# Refining an antibody against an archaeal copper ATPase

The target is a sequence from an archaeal protein, putative copper-exporting P-type ATPase A.

Target: MSELKKEEVQLKVLGMACGGCKAAVEAALGSLDGVSSAEVDLAAKTARVRYDPSKLARKDLQEAIEKAGYKVG

Starting antibody Fv: VH: EVQLVESGGGLIQPGGSLRLSCVVSGFSVSEDAMSWIRQAPGKGLEWVSVISSDGSTRYADSVKGRFTISRDSSQNTLYLQMNSLRAEDTAVYYCARRSNILDAWGQGTLVTVSS VL: DIQMTQSPSPLSASVGDRVTITCQASQDVGFYVNWYQQKPGKAPKLLIHDGTNLHAGVPSRFSGSGSGTDFTFTISSLQPEDIATYYCQQVYDIPRTFGGGTKVEIK

A model of the two together, with the target as the first chain:
């Protein structure tokens, strides 16, 4: 990486099988104050999240996914 | 070359105030989160505060209400305003780049709070 | 706040020894633990981030492992220049707390 980037995390998300699952996880993450983007890759079973690390911890992201009904791996 | 240089430390009486500065080069102080970490003499590292790229802030409970983290992008400088200083605030204060991965550190500035 | 408990502290070993430092979190932090090296009179230096990722320029004799609550930092063959204090830091929750440190000495 040749330059500084926003805080970003990639989370393994278990139990996603369809576009509805992708939409649900993206919506749950996107509703958090401090998330600037959330992108699910169904094939990789991951969510890539850019967020404000002074507003949210990785714990908050994991909890939002779990509240939506999915497990973080 | 990434470089962080702290200044503004010194000897102060309890109840006093100091402002620490951290001048950065090789990156913009406003493009990543920036952190303050402290280390009491002979002791371990303690997380103190973070400011995010959009200006949001968080503090350790031990300093909340007394310390204020801020920055000035035009001078590429991070600040820590320390008020109502106590003996237990005596430490070397480090600024560090980022929040989740502190990948660059200054050499620190010593703050001594003593009668 | 998540507490990080490091052991042993201090640690004495000989050049060439395998050195193992452990860090225990008071709750599950996934794999979100970093390791730092601090030599006397110097600032800390990042060695490993997010469990196992070696920071650029860090020798391969350093490694990290573990997840959940139990984390291990290993120096595969201790060198004289590795004399330092080592800190874990959980980066799962705020505040991003550090362990108490492990001072590594040559016996």
């Amino acid at each position: 990486m040749s330059e500084l980037k926003k805080e970003e995390v990639q989370l393994k998300v278990l139990g996603m099988a369809c576009g509805g699952c992708k939409a649900a996880v993206e919506a749950a993450l996107g509703s958090l104050d401090g998330v600037s983007s959330a992108e699910v890759d169904l094939a990789a079973k991951t969510a890539r999240v850019r967020y404000d690390p002074s507003k949210l911890a990785r714990k908050d992201l994991q909890e939002a996914i779990e509240k939506a009904g999915y497990k973080v791996g | 070359e990434v470089q962080l240089v702290e200044s503004g430390g010194g000897l102060i009486q309890p109840g006093g105030s100091l402002r620490l500065s951290c001048v950065v080069s090789g990156f913009s102080v406003s493009e990543d989160a920036m952190s303050w970490i402290r280390q009491a003499p002979g002791k371990g590292l303690e997380w103190v505060s973070v400011i995010s790229s959009d200006g949001s802030t968080r503090y350790a409970d031990s300093v909340k209400g007394r310390f204020t983290i801020s920055r000035d992008s035009s001078q590429n400088t991070l600040y820590l305003q320390m008020n109502s200083l106590r003996a237990e605030d005596t430490a070397v204060y480090y600024c560090a780049r980022r929040s989740n991965i502190l990948d660059a550190w200054g050499q620190g500035t010593l703050v001594t709070v003593s009668s | 706040d998540i507490q990080m408990t490091q052991s042993p502290s201090p640690l004495s070993a000989s050049v060439g020894d395998r050195v193992t430092i452990t860090c225990q979190a008071s709750q599950d932090v996934g794999f979100y633990v970093n390791w730092y090296q601090q030599k006397p009179g110097k600032a800390p230096k990042l060695l490993i981030h997010d469990g196992t990722n070696l920071h650029a320029g860090v020798p391969s004799r350093f490694s990290g492992s573990g997840s959940g609550t139990d984390f291990t930092f290993t120096i595969s063959s201790l060198q004289p220049e590795d004399i330092a204090t080592y800190y874990c830091q959980q980066v799962y929750d705020i505040p991003r707390t550090f362990g108490g440190g492990t001072k590594v000495e040559i016996k």

The site centres on the target's D52–A57 loop and the helix that follows, carrying R58, K59 and Q62, with the N-terminal stretch around E7 alongside. Numbering is sequential along each chain. All structures, and all verdicts on binding, come from computation rather than experiment.

## Trial 1

Heavy A33S, heavy S56G and light I94Y come together. Heavy A33 grazes target P53, heavy S56 rests against target K55, and light I94 against target A57. The combination is predicted to improve binding and becomes the working design.

Heavy S33 hydrogen-bonds to target E7, while heavy G56 makes little contact. Light Y94 covers target P53 and A57 and hydrogen-bonds to the P53 backbone. The added hydroxyls plausibly outweigh contacts lost elsewhere, though no single change can be credited.

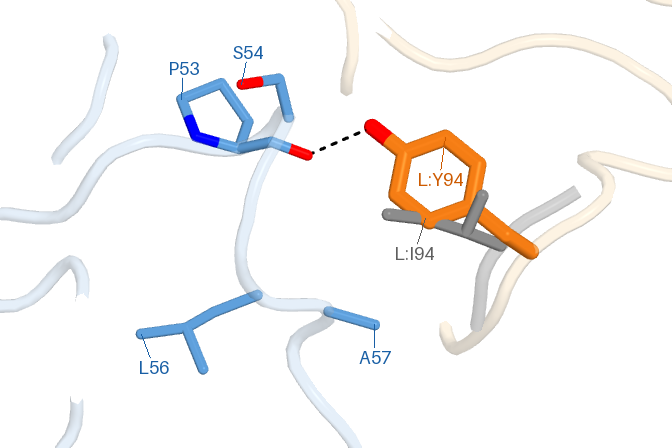
Light I94Y near target P53 and A57, with the old side chain gray, the new one orange and the target blue. The close-ups each come from a single predicted structure, whose polar contacts are dashed; the discussion ignores those that don't recur across predictions.

## Trial 2

Heavy S52D replaces a CDR-H2 serine that hydrogen-bonds to target D52 and touches P53. Light Y94F removes the hydroxyl from the tyrosine over that proline. Predicted affinity falls sharply.

No reliable complex emerges. Charge repulsion and a lost hydrogen bond are both possible causes.

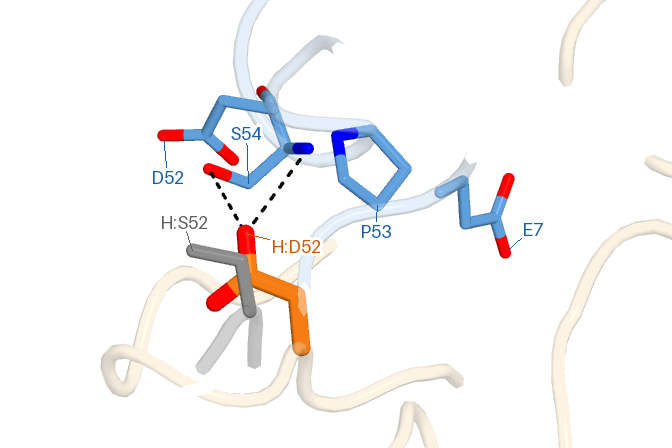
Heavy S52D beside target D52 and P53.

## Trial 3

The changes are heavy E31D, S33A and N100G. Heavy E31 brushes target E3, S33 bonds to target E7, and N100 bonds to target Y51 while lying against R58. The modelled interaction gets much weaker.

Heavy D31 skims target K5 and K6, and A33 skims P53. Heavy G100 reaches target E7 through its backbone. Losing the serine's hydrogen bonds may be costly, but the three effects cannot be separated here.

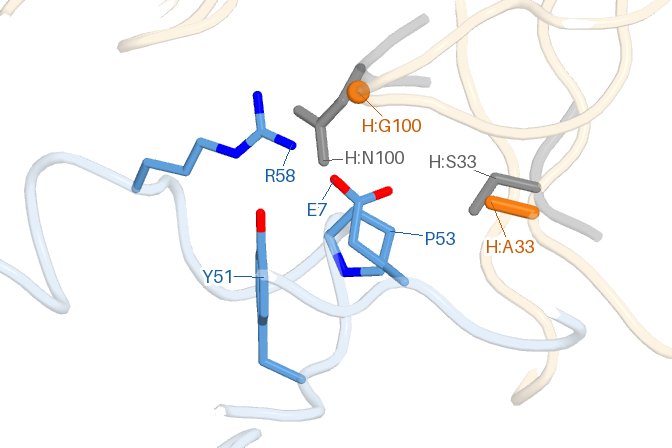
Heavy N100G and S33A with target E7, Y51, P53 and R58.

## Trial 4

Heavy S52D is tried alone, replacing the hydroxyl that bonds to target D52. It is predicted to be highly damaging.

The model finds no dependable binding arrangement, so this change suffices to explain trial 2. Aspartate is larger than serine and would bring a negative charge up to another.

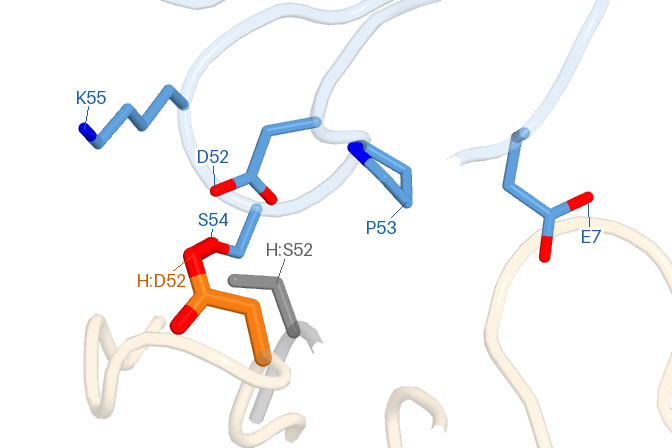
Heavy S52D among target E7, D52, P53 and K55.

## Trial 5

This trial combines heavy S53G, heavy R98N and light Y92K. Heavy S53 hydrogen-bonds to target K5 and E7, and heavy R98 to the target K6 backbone. Light Y92 lies along target R58 and K59, pairing backbone to backbone. The predicted effect is strongly negative.

Heavy G53 loses steady contact, and heavy N98 only grazes the target. Light K92 keeps the backbone pairing but stops packing against target R58. A looser hold on the N-terminal stretch and a lysine beside basic residues could both contribute.

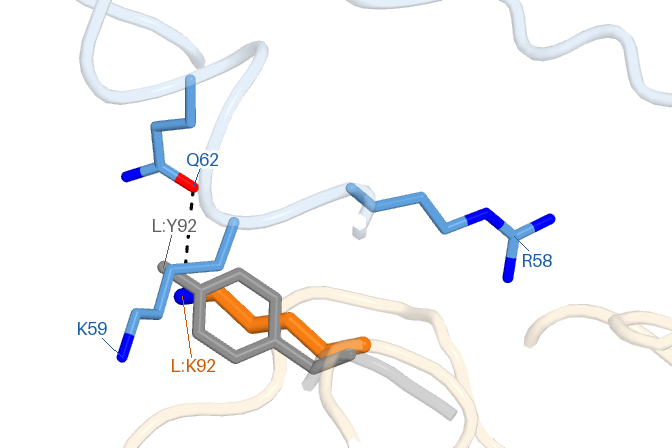
Light Y92K next to target R58, K59 and Q62.

## Trial 6

Heavy S52R puts a positive charge in place of the serine that contacts target D52 and P53. It is predicted to impair binding severely.

The complex cannot be modelled with confidence. Arginine could in principle pair with aspartate, so the result suggests that space is limiting.

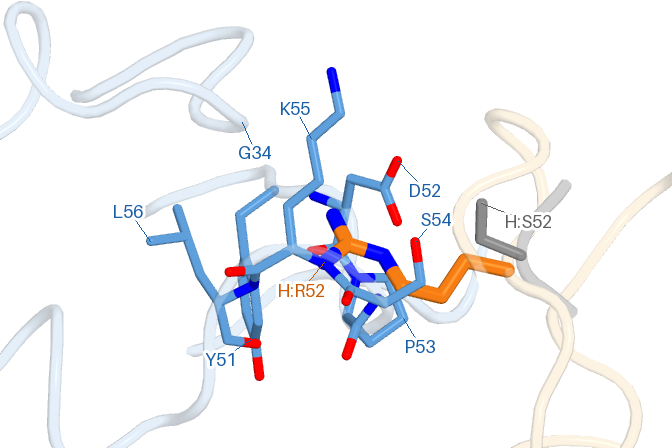
Heavy S52R overlaid on the earlier pose, near target D52, P53 and S54.

## Trial 7

Heavy R58H changes a CDR-H2 arginine that hydrogen-bonds to the backbone of target S54 and K55. Predicted affinity drops steeply.

No trustworthy pose results. Histidine probably lacks the reach that lets arginine donate hydrogen bonds to the loop's carbonyls.

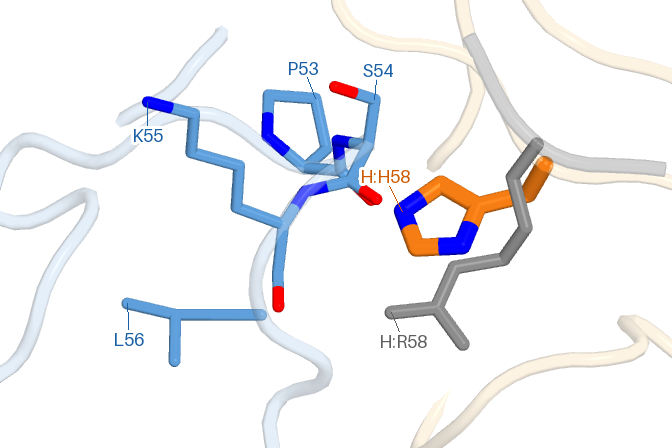
Heavy R58H overlaid on the earlier pose, beside target S54 and K55.

## Trial 8

Heavy S52T accompanies light Y32F and Y94F. The serine bonds to target D52, light Y32 rests on target R58, and light Y94 bonds to the target P53 backbone. The set is predicted to be very damaging.

Its placement on the target is uncertain. Although each change looks conservative, threonine's extra methyl may crowd the loop, and either tyrosine hydroxyl may be missed.

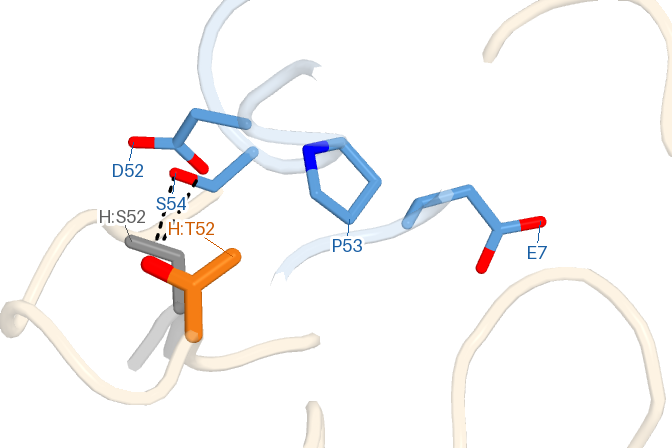
Heavy S52T facing target D52, P53 and S54.

## Trial 9

Heavy S52Q offers target D52 a neutral amide in place of the serine hydroxyl. The modelled interaction becomes far weaker.

Again there is no credible pose. Acidic, basic and neutral replacements all fare badly, and all are larger than serine, which points to a tight fit.

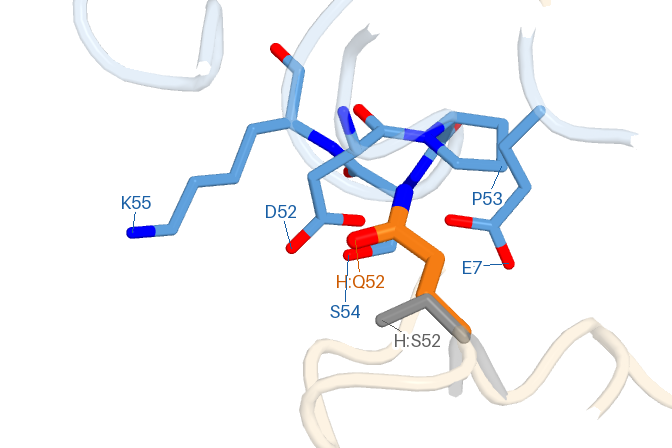
Heavy S52Q overlaid on the earlier pose, near target E7, D52 and P53.

## Trial 10

Heavy D32S, G56D and N100T are combined. Heavy D32 lies against target K6, G56 brushes target D52 and S54, and N100 contacts target Y51 and R58. Predicted binding suffers greatly.

With no reliable structure, the cause stays open. The changes remove an acid near a target lysine and add one near a target aspartate, and either could be unfavorable.

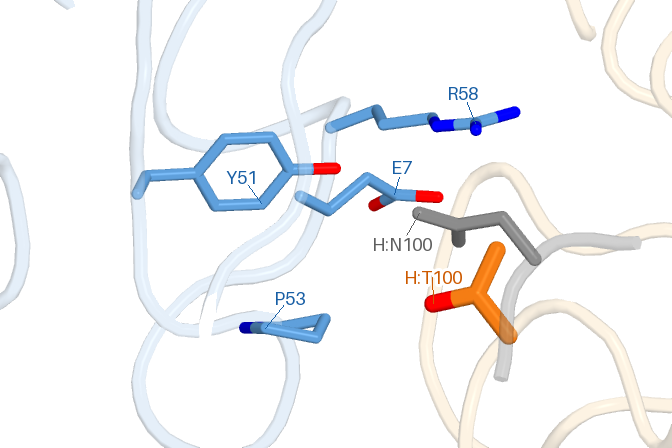
Heavy N100T with target E7, Y51, P53 and R58.

## Trial 11

Heavy R58L puts a hydrophobic side chain where arginine bonds to the target S54 and K55 backbone. The predicted effect is negative, though milder than with histidine.

Leucine packs against target S54 but cannot hydrogen-bond through its side chain. Nonpolar contact seems only a partial substitute for arginine's long polar reach.

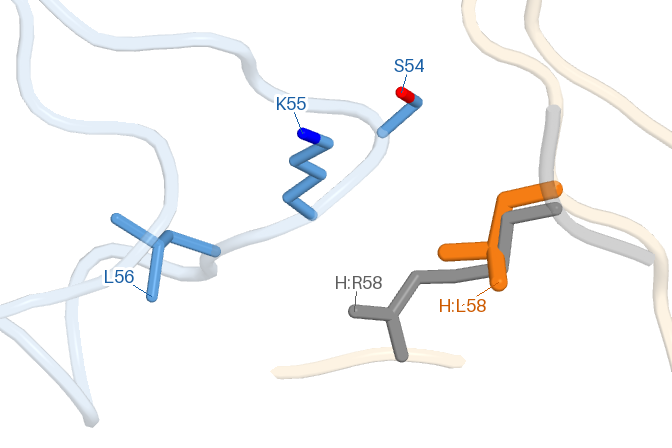
Heavy R58L alongside target S54, K55 and L56.

## Trial 12

Light G30N and V91N change two little-used positions: G30, in CDR-L1, has no steady contact, and V91, in CDR-L3, just brushes target R58. The pair is predicted to be advantageous and joins the working design.

Light N30 hydrogen-bonds to target Q62 and the G73 backbone, and light N91 to target R58. Light Y92 also gains contact with target Q62. Amides seem to suit this polar edge, though their separate contributions are unknown.

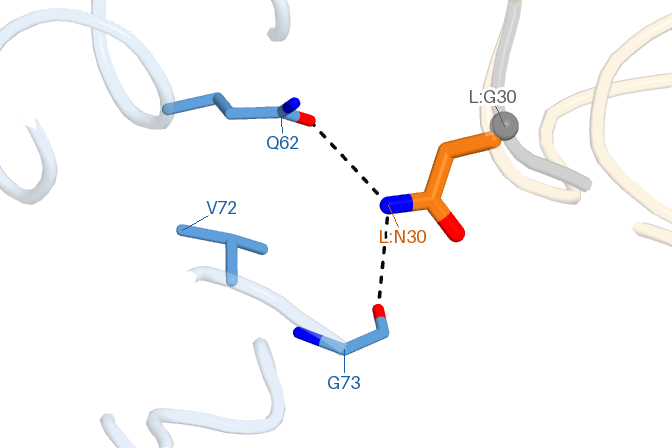
Light G30N near target Q62, V72 and G73.

## Trial 13

Heavy S99D alters a CDR-H3 serine nestled against target P53. Predicted affinity falls a long way.

The aspartate makes no steady contact, and several backbone hydrogen bonds elsewhere disappear, including that from light Y94 to target P53. A carboxylate is probably a poor neighbor for the nonpolar proline ring and nearby target E7.

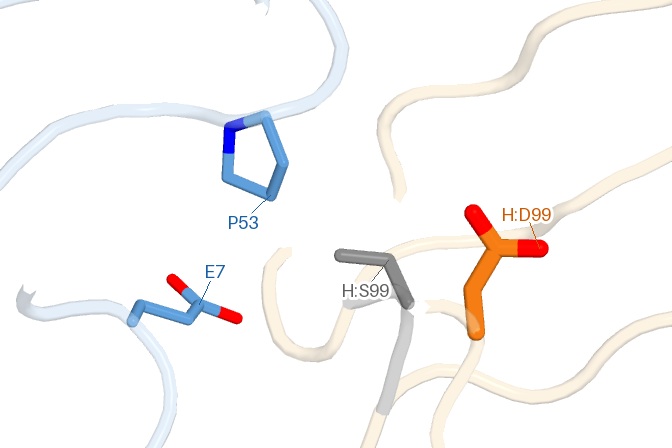
Heavy S99D beside target E7 and P53.

## Trial 14

Heavy N100R comes with light D50S and Y92Q. All three old residues contact target R58, light D50 through a salt bridge. The changes are predicted to impair binding heavily.

No convincing complex forms in the model. Target R58 would lose an acidic partner and an aromatic neighbor while gaining a like charge nearby, any of which might be responsible.

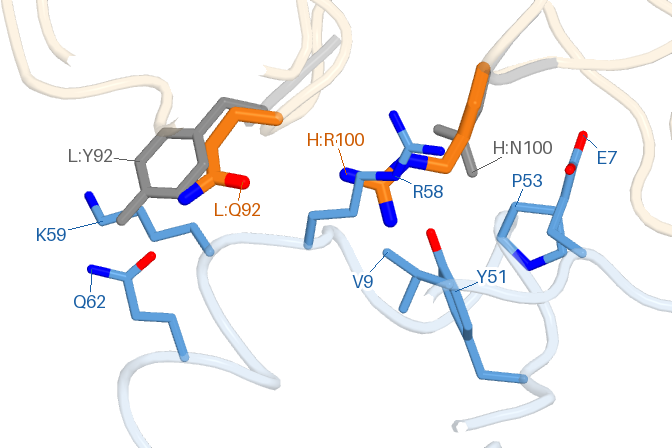
Heavy N100R and light Y92Q overlaid on the earlier pose, around target Y51, R58, K59 and Q62.

## Trial 15

Light Y94M replaces the tyrosine that covers target P53 and A57 and bonds to the P53 backbone. The modelled interaction gets weaker.

Methionine only skims target A57, and heavy R58 loses its hydrogen bonds to the target loop. Tyrosine's rigid ring and hydroxyl may therefore steady the loop for neighboring contacts too.

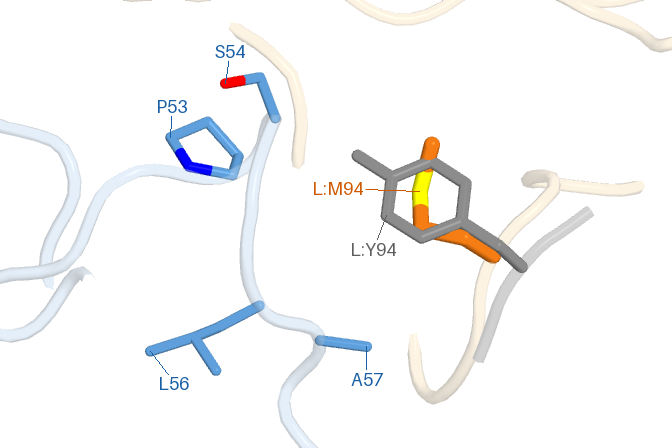
Light Y94M near target P53, S54 and A57.

## Trial 16

Heavy N100G, alone this time, removes the side chain that bonds to target Y51 and lies against R58. Predicted affinity rises, and the change is kept.

The contacts do not explain this: glycine makes no steady ones, and the bonds from light N30 to target G73 and light N91 to target R58 vanish. Perhaps glycine relieves crowding or strain in CDR-H3. Suspicion in trial 3 now shifts toward heavy S33A or E31D, although the background differs.

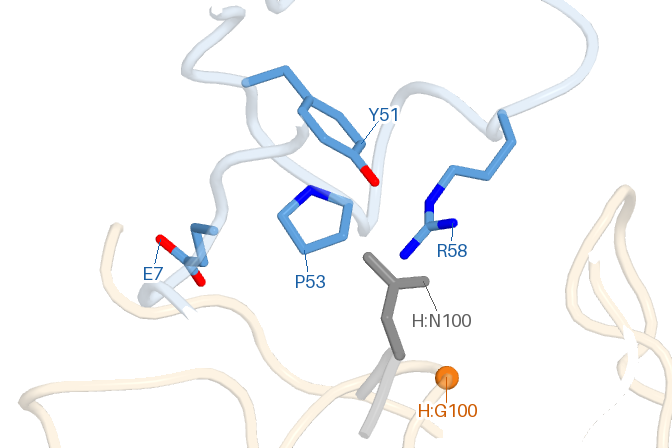
Heavy N100G with target E7, Y51, P53 and R58.

## The resulting design

The best design carries heavy A33S, S56G and N100G with light G30N, V91N and I94Y. It is predicted to bind far better than the start, with a confidently modelled interface.

Final sequences: VH: EVQLVESGGGLIQPGGSLRLSCVVSGFSVSEDSMSWIRQAPGKGLEWVSVISSDGGTRYADSVKGRFTISRDSSQNTLYLQMNSLRAEDTAVYYCARRSGILDAWGQGTLVTVSS VL: DIQMTQSPSPLSASVGDRVTITCQASQDVNFYVNWYQQKPGKAPKLLIHDGTNLHAGVPSRFSGSGSGTDFTFTISSLQPEDIATYYCQQNYDYPRTFGGGTKVEIK

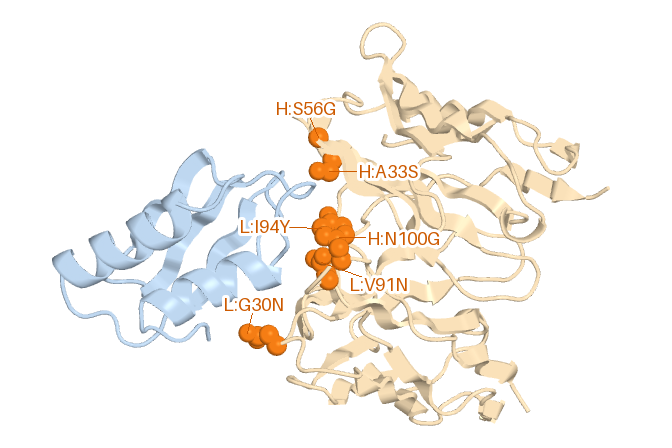
The final complex, with the target pale blue, the antibody pale orange and changed side chains as orange spheres.

## What the predictions favor

Around the target's D52–A57 loop, the predictions favor small serines at heavy 52 and 99, arginine at heavy 58 to reach the backbone, and tyrosine at light 94 to cover the proline. They also favor glycine over asparagine at heavy 100.

Evidence elsewhere comes from combined changes and modelled contacts. Target E7 is served by hydroxyls at heavy 33 and 53, and target K6 by acids at heavy 31 and 32. Target R58 and K59 are met by aspartates at light 50 and 93 and tyrosines at light 32 and 92, while target Q62 takes an amide at light 30.

The changes to avoid are added bulk at heavy 52, an acid at heavy 99, and the loss of heavy R58 or light Y94, whose hydrogen bonds hold the target loop's backbone in the model.